A phenylalanine on one of the target's loops is the landmark of this site, with more aromatic rings on one side and a charged patch on the other. The target is an ABC-type quaternary amine transporter from Chloroflexota, possibly just one domain of it, and the binder is a helical minibinder of 90 residues.

Target sequence: MSRRQAISPGLHLKGVTKQFAIGGASVQAVNYASLTVDQGEFIALLGPSGCGKTTTLRLIAGFERVDAGAIEIDGALVASSSIHLQPERRRVGMVFQEYALFPHVSVLANIEFGLRGMKAGDKSARTGEILELTGLAGLERRMPHELSGGQQQRVALARALAPNPALILLDEPFSNLDAGLRARVRAEVGEILHAAKTTAIFVTHDQEEALSLVDRVAVMLNGNVKQVASPQELYTNPATRSVAEFIGDANFLPGVGKGDTIECELGVLAARKQIRGPVDILLRPENIELVAAQPGLPAARVRHSLFFGHDQLITVQLPTGTFLSARVGPSDAYVSDLPLQVEVRSPVVAYPRKN

Starting binder: MEEVRREMIDKLEEKLGLDEEEEKMVENLVNFLLEKGEEYDPDDLVPALQFRIMENFYFFKGRKLPTEEQIERYTKILLEVYREVIEKYR

Predicted starting complex, target first:
Amino acid sequence: MSRRQAISPGLHLKGVTKQFAIGGASVQAVNYASLTVDQGEFIALLGPSGCGKTTTLRLIAGFERVDAGAIEIDGALVASSSIHLQPERRRVGMVFQEYALFPHVSVLANIEFGLRGMKAGDKSARTGEILELTGLAGLERRMPHELSGGQQQRVALARALAPNPALILLDEPFSNLDAGLRARVRAEVGEILHAAKTTAIFVTHDQEEALSLVDRVAVMLNGNVKQVASPQELYTNPATRSVAEFIGDANFLPGVGKGDTIECELGVLAARKQIRGPVDILLRPENIELVAAQPGLPAARVRHSLFFGHDQLITVQLPTGTFLSARVGPSDAYVSDLPLQVEVRSPVVAYPRKN
Amino acid sequence: MEEVRREMIDKLEEKLGLDEEEEKMVENLVNFLLEKGEEYDPDDLVPALQFRIMENFYFFKGRKLPTEEQIERYTKILLEVYREVIEKYR
């Protein structure tokens, strides 16, 4: 076993808490949030609207004070109950949802905004590096309105990178792009941040962005970081029922855990982890098969179908009244009230059921 | 320093007519000026302050950037109050 590395994290949230008084009541905007981001790592903070993502950005950037816990950036304590470094001392770059480019100055002037006070030779050298890194060489005299949305995004990123920050914060950086442009711009931003080796965190409510762009995703629900894992681990092994409900499509079927197996309306399923007692079984739509009903057995019934071309989403109702959604191939027709049997792919993930 | 900060905030509340979130913005902007105001050359201070104003509007006013008029108004009033109060406490 190797000894522990001596390298400090790029960002470390240690039990960060923030409350606000709203109408005389206390609202827990961030609730004991902990997160470690490695130096040079690009990570997503994913969660629904109102989950605490924006407040977390404000706390990291220094626009809000923590009520409890601590924040370290590049190994330096920037916030605690007794410490609050001002934003300009934290070496944090910002990429805003609306880019926030100054419209009446060139690309070059926008990028150099963070390099004030440098000698002209050093400024020119750094700007040249940034223009190369971001693929903006040759565009430095352009005005923002002469650029595509993707190019404007790269200018905003170049401006944030120019001062050589310890951390880049991106606040829903792709939300203003149309769907046809988003995938390409996401890839370009990822490549730039990887090449810069700058620690970065982007905040989003868009699961496709979070799951497709980064190696690790931090899921934030109700002010708390619930799980930090790869996209595949989040999808296949959600830590809690609430994470499972939030990530992707989910069905929950009641069952009883017997250790390595779970007994339920669909029969006996292998359990991914040992579990006993009342449970809710997580069933992803693509792991459900719809097969011909057998005479004499209670059948599930088709209630709705949605056709997407390459597949269909079929909602069935089990004899007990439980609804399940299955994702199946496009070839078969699933008419309303069609009787079916439901089979599921094992092993399954399950969660203790709260009485 | 606390006396200077409080007087700046009081004057800014009077001149800008602040709502609750704008009070937080003004607090941040006053802290910026008190810490950095004398470190910047005048030609550098104005753009730096304007960028900080933009950041505070974004974070506290619904992720919307301020208009050029709002930036100019805040910049003018913040610098007037800063210079006035700093001179008083020399």
């Amino acid at each position: 076993m190797s000894r522990r590395q001596a390298i400090s994290p790029g960002l470390h949230l240690k039990g960060v808490t923030k409350q606000f008084a709203i109408g005389g009541a206390s609202v827990q905007a961030v609730n004991y949030a902990s997160l470690t981001v490695d130096q040079g790592e690009f990570i997503a903070l994913l969660g629904p609207s109102g989950c605490g993502k924006t407040t977390t950005l404000r706390l990291i950037a220094g626009f809000e004070r923590v009520d409890a816990g601590a924040i370290e950036i590049d190994g330096a304590l920037v916030a605690s109950s007794s410490i609050h470094l001002q934003p300009e001392r934290r070496r944090v770059g910002m990429v805003f949802q609306e880019y926030a480019l100054f419209p009446h100055v060139s690309v070059l002037a926008n990028i150099e905004f963070g390099l004030r006070g440098m000698k002209a030779g050093d400024k020119s050298a750094r700007t040249g590096e940034i223009l190369e890194l971001t693929g903006l060489a040759g565009l430095e005299r352009r005005m923002p309105h002469e650029l595509s949305g993707g190019q404007q995004q790269r200018v905003a990123l170049a401006r944030a990178l120019a001062p050589n920050p310890a951390l880049i914060l991106l606040d829903e950086p792709f939300s203003n792009l149309d769907a046809g442009l988003r995938a390409r711009v996401r890839a370009e931003v990822g490549e730039i941040l990887h090449a810069a080796k700058t620690t970065a965190i982007f905040v989003t409510h868009d699961q496709e962005e979070a799951l497709s762009l980064v190696d690790r995703v931090a899921v934030m629900l109700n002010g708390n970081v619930k799980q930090v894992a790869s996209p595949q681990e989040l999808y296949t092994n959600p830590a809690t029922r609430s994470v499972a409900e939030f990530i992707g499509d989910a069905n929950f079927l009641p069952g009883v855990g017997k250790g390595d197996t779970i007994e339920c309306e669909l029969g006996v399923l292998a359990a991914r982890k040992q579990i006993r007692g009342p449970v809710d079984i997580l069933l992803r739509p693509e792991n459900i098969e719809l097969v011909a009903a057998q005479p004499g057995l209670p059948a599930a019934r088709v209630r709705h179908s949605l056709f997407f071309g390459h597949d269909q989403l079929i909602t069935v109702q089990l004899p007990t009244g439980t609804f399940l959604s299955a994702r199946v191939g496009p070839s078969d027709a699933y008419v309303s009230d069609l009787p079916l049997q439901v089979e599921v792919r094992s092993p399954v993930v399950a969660y203790p059921r709260k009485n | 320093m606390e006396e200077v900060r409080r007087e700046m905030i009081d004057k800014l509340e009077e001149k800008l007519g602040l709502d609750e979130e704008e009070e937080k913005m003004v607090e941040n902007l006053v802290n910026f000026l008190l810490e950095k105001g004398e470190e910047y050359d005048p030609d550098d201070l104005v753009p730096a302050l304007q960028f900080r104003i933009m950041e505070n509007f974004y974070f506290f006013k619904g992720r919307k950037l301020p208009t050029e008029e709002q930036i100019e108004r805040y910049t003018k009033i913040l610098l007037e109050v800063y210079r006035e109060v700093i001179e008083k406490y020399r």

Every structure and binding verdict here comes from computed predictions of the interface, and none has been checked by experiment.

That phenylalanine is the target's F63. At the start, the binder's third helix lies across it and the target's F96, F102 and F113, while the second helix faces the target's E88 and R89. Substitutions always refer to the binder, and each trial is compared with the template, meaning the best design so far.

In trial 1, F60Y appears inconsequential for predicted binding. The binder's F60, on the third helix, rests against the target's F63, whereas tyrosine hydrogen bonds to that residue's backbone. Trading a nonpolar contact for a polar one seems to come out even, and the template keeps F60.

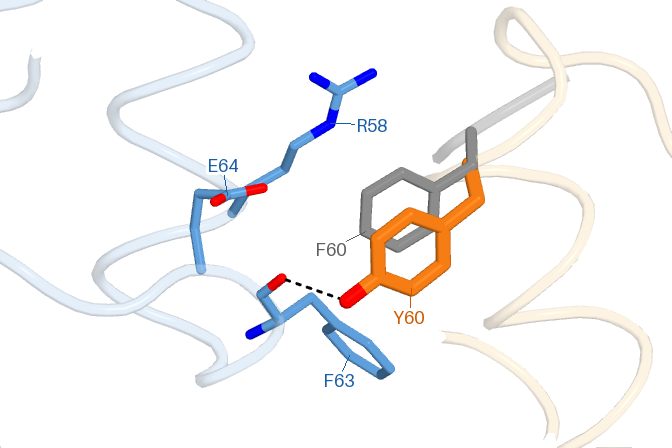
F60Y is shown near the target's R58, F63 and E64, with the old side chain gray, the new one orange and target residues blue. Each close-up shows one of several predicted models, with close polar atoms joined by dashes; some don't hold up in repeat predictions, and the text doesn't count them.

Under P47Q, in trial 2, modelled binding is essentially unaffected. The proline, early in the third helix, sits against the target's F113 and R116. Glutamine keeps only the F113 contact, while elsewhere the binder's N31 meets the target's Q86. A polar amide probably has little extra to offer an aromatic surface, and P47 stays.

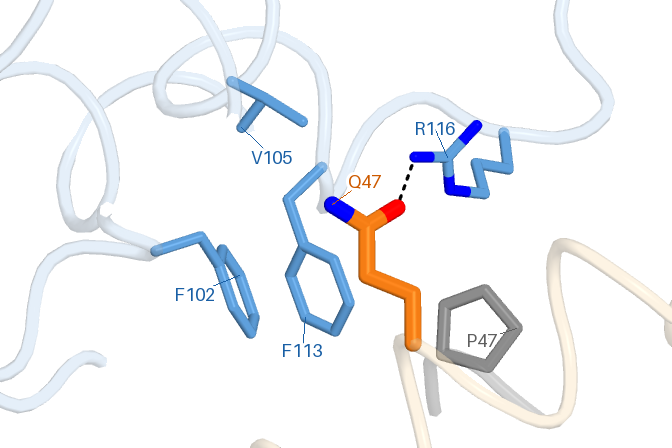
P47Q is shown with the target's F102, V105, F113 and R116.

Trial 3 tests E55Q, and this variant is predicted to bind more strongly than the template. Both side chains lie against the target's F63 and F96 from the third helix, so the contacts alone don't explain the gain. The likely reason is charge: a carboxylate is costly to pull out of water and place between aromatic rings, and a neutral amide of similar shape costs less. Q55 is carried forward.

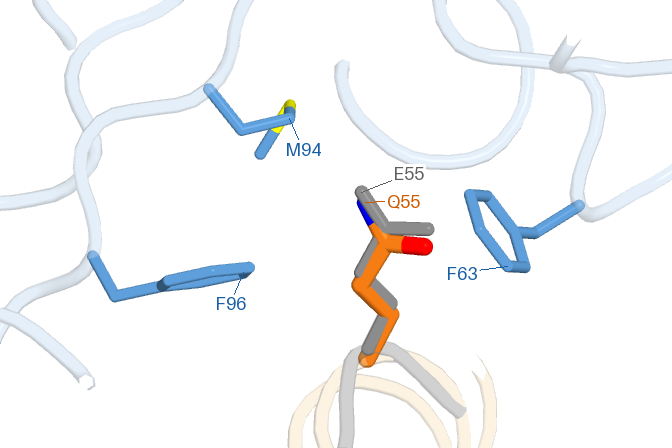
E55Q is shown with the target's F63, M94 and F96.

With K36V, in trial 4, computed recognition of the target is far better. Lysine and valine both touch the target's E88 from the second helix. The neighbouring binder residue E35, however, gains a backbone hydrogen bond to the target's R89 and no longer sits close to the like charge of E88. A compact, uncharged side chain may let this helix settle more comfortably against the charged patch. The gain comes despite lost salt bridges from the binder's D44 and R63 to the target's R116 and E172, respectively. V36 joins the template.

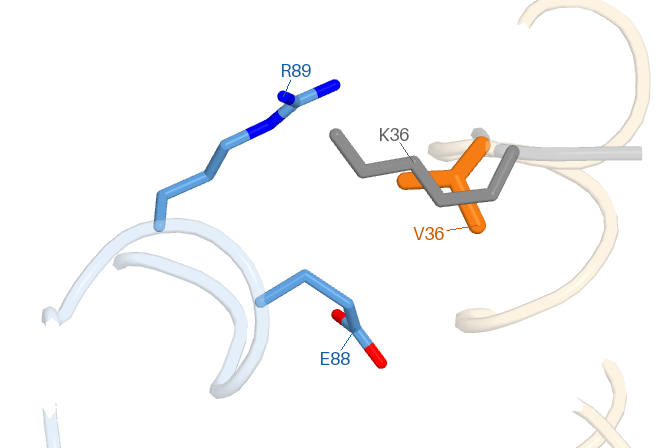
K36V is shown with the target's E88 and R89.

In trial 5, R52K appears severely detrimental to predicted binding. The arginine, midway along the third helix, both leans on the target's F63 and forms a salt bridge with its E88. Lysine only grazes E88, and the binder's E35 also loses its salt bridge to the target's R89. Positive charge alone is evidently not enough, probably because arginine's reach and flat guanidinium group let it serve a ring and a carboxylate at once. R52 stays.

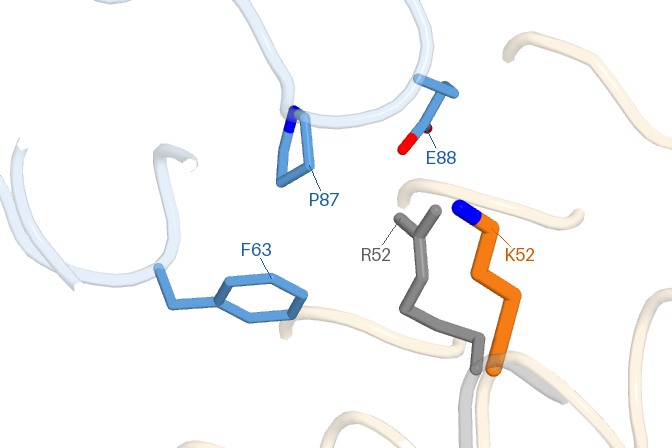
R52K is shown with the target's F63, P87 and E88.

Under K11L/F32M/L49V, in trial 6, expected binding is worse. Positions 11 and 49, on the first and third helices, have no lasting target contact before or after, and M32 on the second helix touches the target's E88 just as F32 does. Elsewhere, the binder's R52 and R63 pick up contacts, but its N28 and N56 let go of the target's F63, and its F60 leaves the target's R58. The helices may have shifted, though no single substitution can be blamed. None is kept.

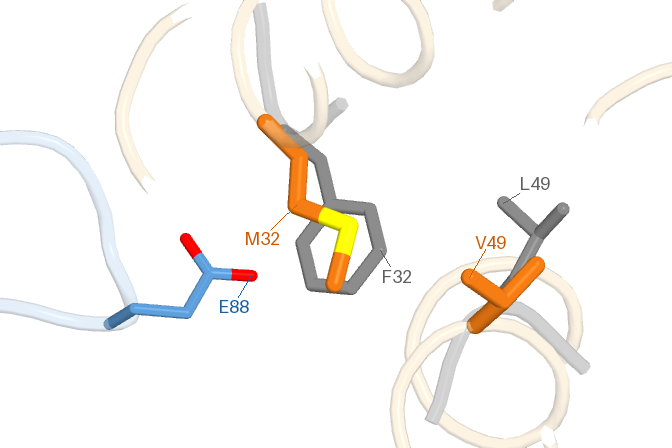
F32M and L49V are shown with the target's E88.

Trial 7 tests R52H/F60I/E68Y, which is predicted to bind far less strongly than the template. H52 touches the target's F63 and P87 but lacks the salt bridge to E88. I60 gives up the phenylalanine's contacts with the target's R58, F63 and E64. Y68, on the fourth helix, still touches the target's H104 but loses the glutamate's hydrogen bond to it. The lost salt bridge echoes R52K, yet any of these changes could contribute, and all are dropped.

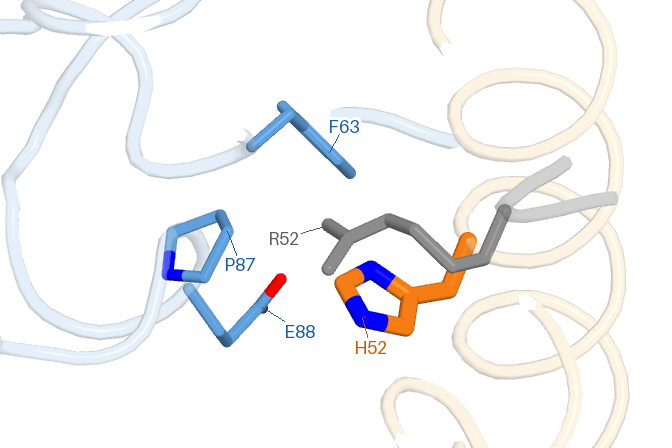
R52H is shown with the target's F63, P87 and E88.

With V36E/P47I/Y58K, in trial 8, modelled recognition is far poorer. E36 gains a salt bridge to the target's R89 but puts a negative charge beside its E88, and the backbone hydrogen bond from the binder's E35 disappears. I47 reaches the target's F102 as well as F113. The binder's Y58, on the third helix, lies against the target's F96, Q97 and D171, hydrogen bonding to D171 and the Q97 backbone, while lysine retains only the F96 contact. Losing that anchor and crowding like charges are both plausible causes, which this trial cannot separate. The template stands.

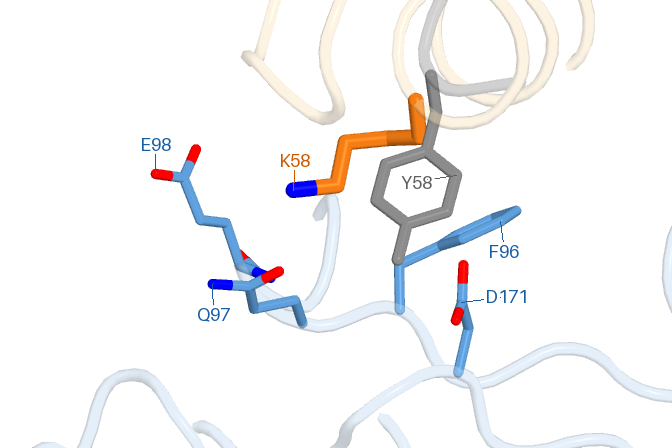
Y58K is shown with the target's F96, Q97, E98 and D171.

In trial 9, N31D appears to make little difference to predicted binding. Either side chain only brushes the target's Q86 from the second helix, so the new charge probably stays in water. Contacts elsewhere come and go: the binder's E39 gains a salt bridge to the target's R116, for example, while its N28 loses the hydrogen bond to the target's F63 backbone. N31 is retained.

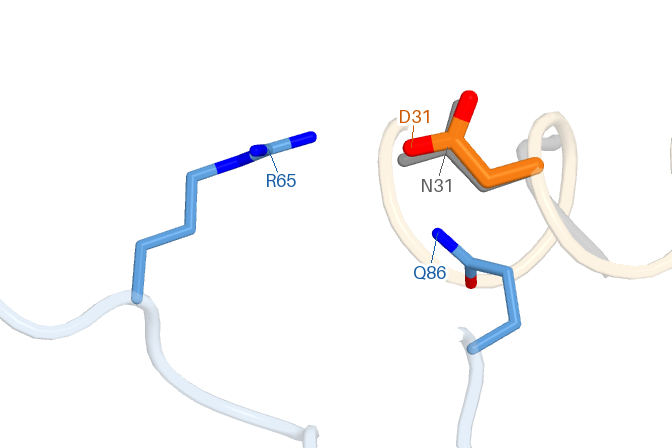
N31D is shown with the target's R65 and Q86.

Under E68A, in trial 10, computed binding is worse. The glutamate touches and hydrogen bonds to the target's H104, and alanine is too short to hold any contact. This suggests that even a polar interaction away from the central helix is worth having. The template keeps E68.

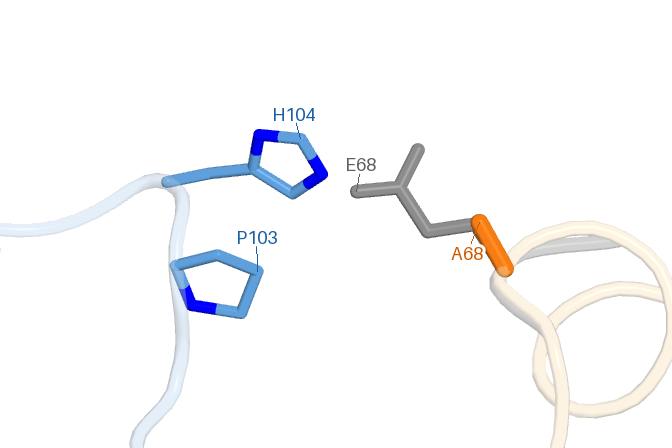
E68A is shown with the target's P103 and H104.

Trial 11 tests M54L, and the variant is expected to bind less strongly than the template. The methionine meets the target's F102 from the third helix, and leucine adds F96 and A100 to that. Meanwhile, the binder's F51 loses the target's F113 and its L65 loses the target's E98, although its R63 gains a hydrogen bond to the target's Q97. Branched leucine may displace neighbours that flexible methionine accommodates, so more local contact need not mean a better fit. M54 stays.

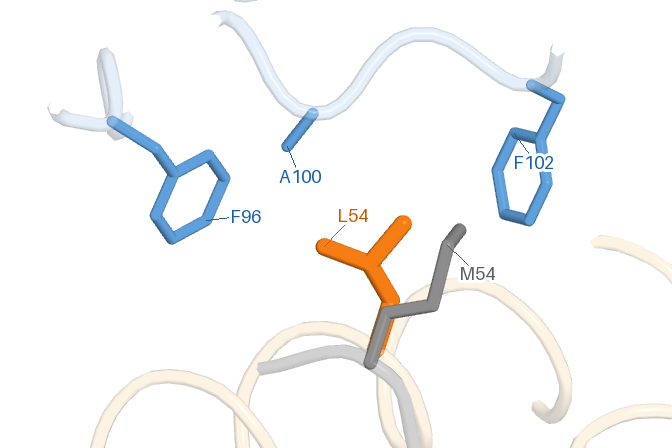
M54L is shown with the target's F96, A100 and F102.

With E23R/F32M/P47M, in trial 12, predicted recognition is better. Position 23, on the second helix, holds no target contact as either residue, and M32 touches the target's E88 as F32 does. M47 spans the target's F102 and F113, where the template's proline reaches only F113. That wider hydrophobic contact is an appealing explanation, but the gain belongs to the set, and all three substitutions are carried forward.

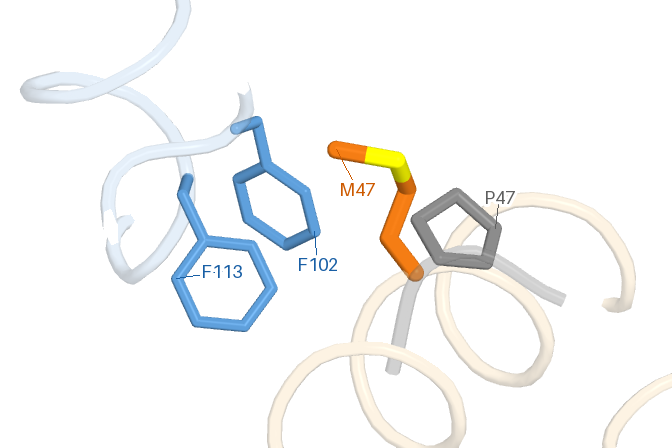
P47M is shown with the target's F102 and F113.

In trial 13, M47A appears detrimental to modelled binding. Alanine still touches the target's F113 but no longer reaches F102. This supports a role for methionine's long nonpolar side chain, without showing how much of the previous gain it supplied. M47 is kept.

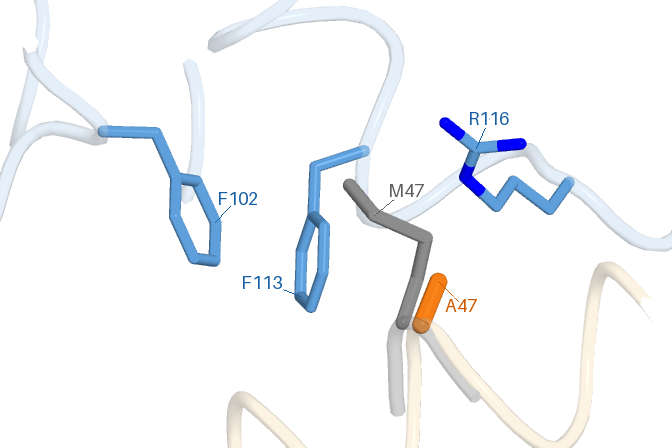
M47A is shown with the target's F102, F113 and R116.

The best design overall is therefore the one from trial 12, carrying E23R/F32M/K36V/P47M/E55Q. It is predicted to bind far better than the start, with a confidently modelled interface.

Final binder: MEEVRREMIDKLEEKLGLDEEERKMVENLVNMLLEVGEEYDPDDLVMALQFRIMQNFYFFKGRKLPTEEQIERYTKILLEVYREVIEKYR

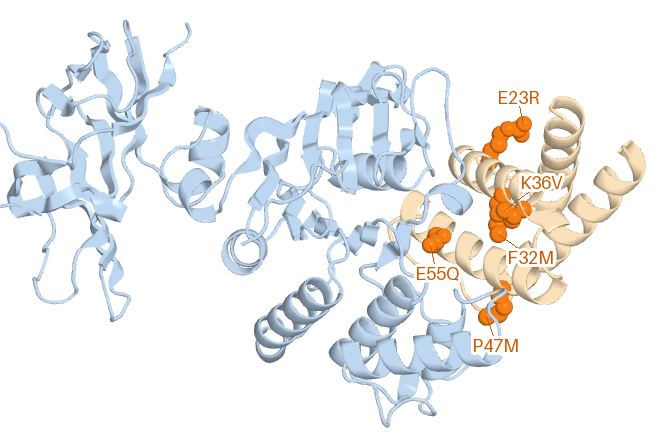
The final complex shows the target in pale blue, the binder in pale orange and the side chains that differ from the start as orange spheres.

For this target, the predictions favor a helix that covers the aromatic surface with uncharged side chains. On the binder, that means flexible methionines at 47 and 54 against the target's F102, and glutamine at 55 between its F63 and F96. The binder's F51 and F59 fill out that face, though neither is varied here. Position 60 accepts phenylalanine or tyrosine, and Y58 looks worth preserving for its ring and hydrogen bonds, although it is only replaced in combination.

Around the aromatic surface, the predictions favor arginine at binder position 52 to engage the target's F63 and E88, a compact neutral valine at 36 beside E88, and a hydrogen-bonding glutamate at 68 for the target's H104. They argue against lysine at 36 or 52, a negative charge at 55, leucine at 54, and trimming 47 or 68 to alanine.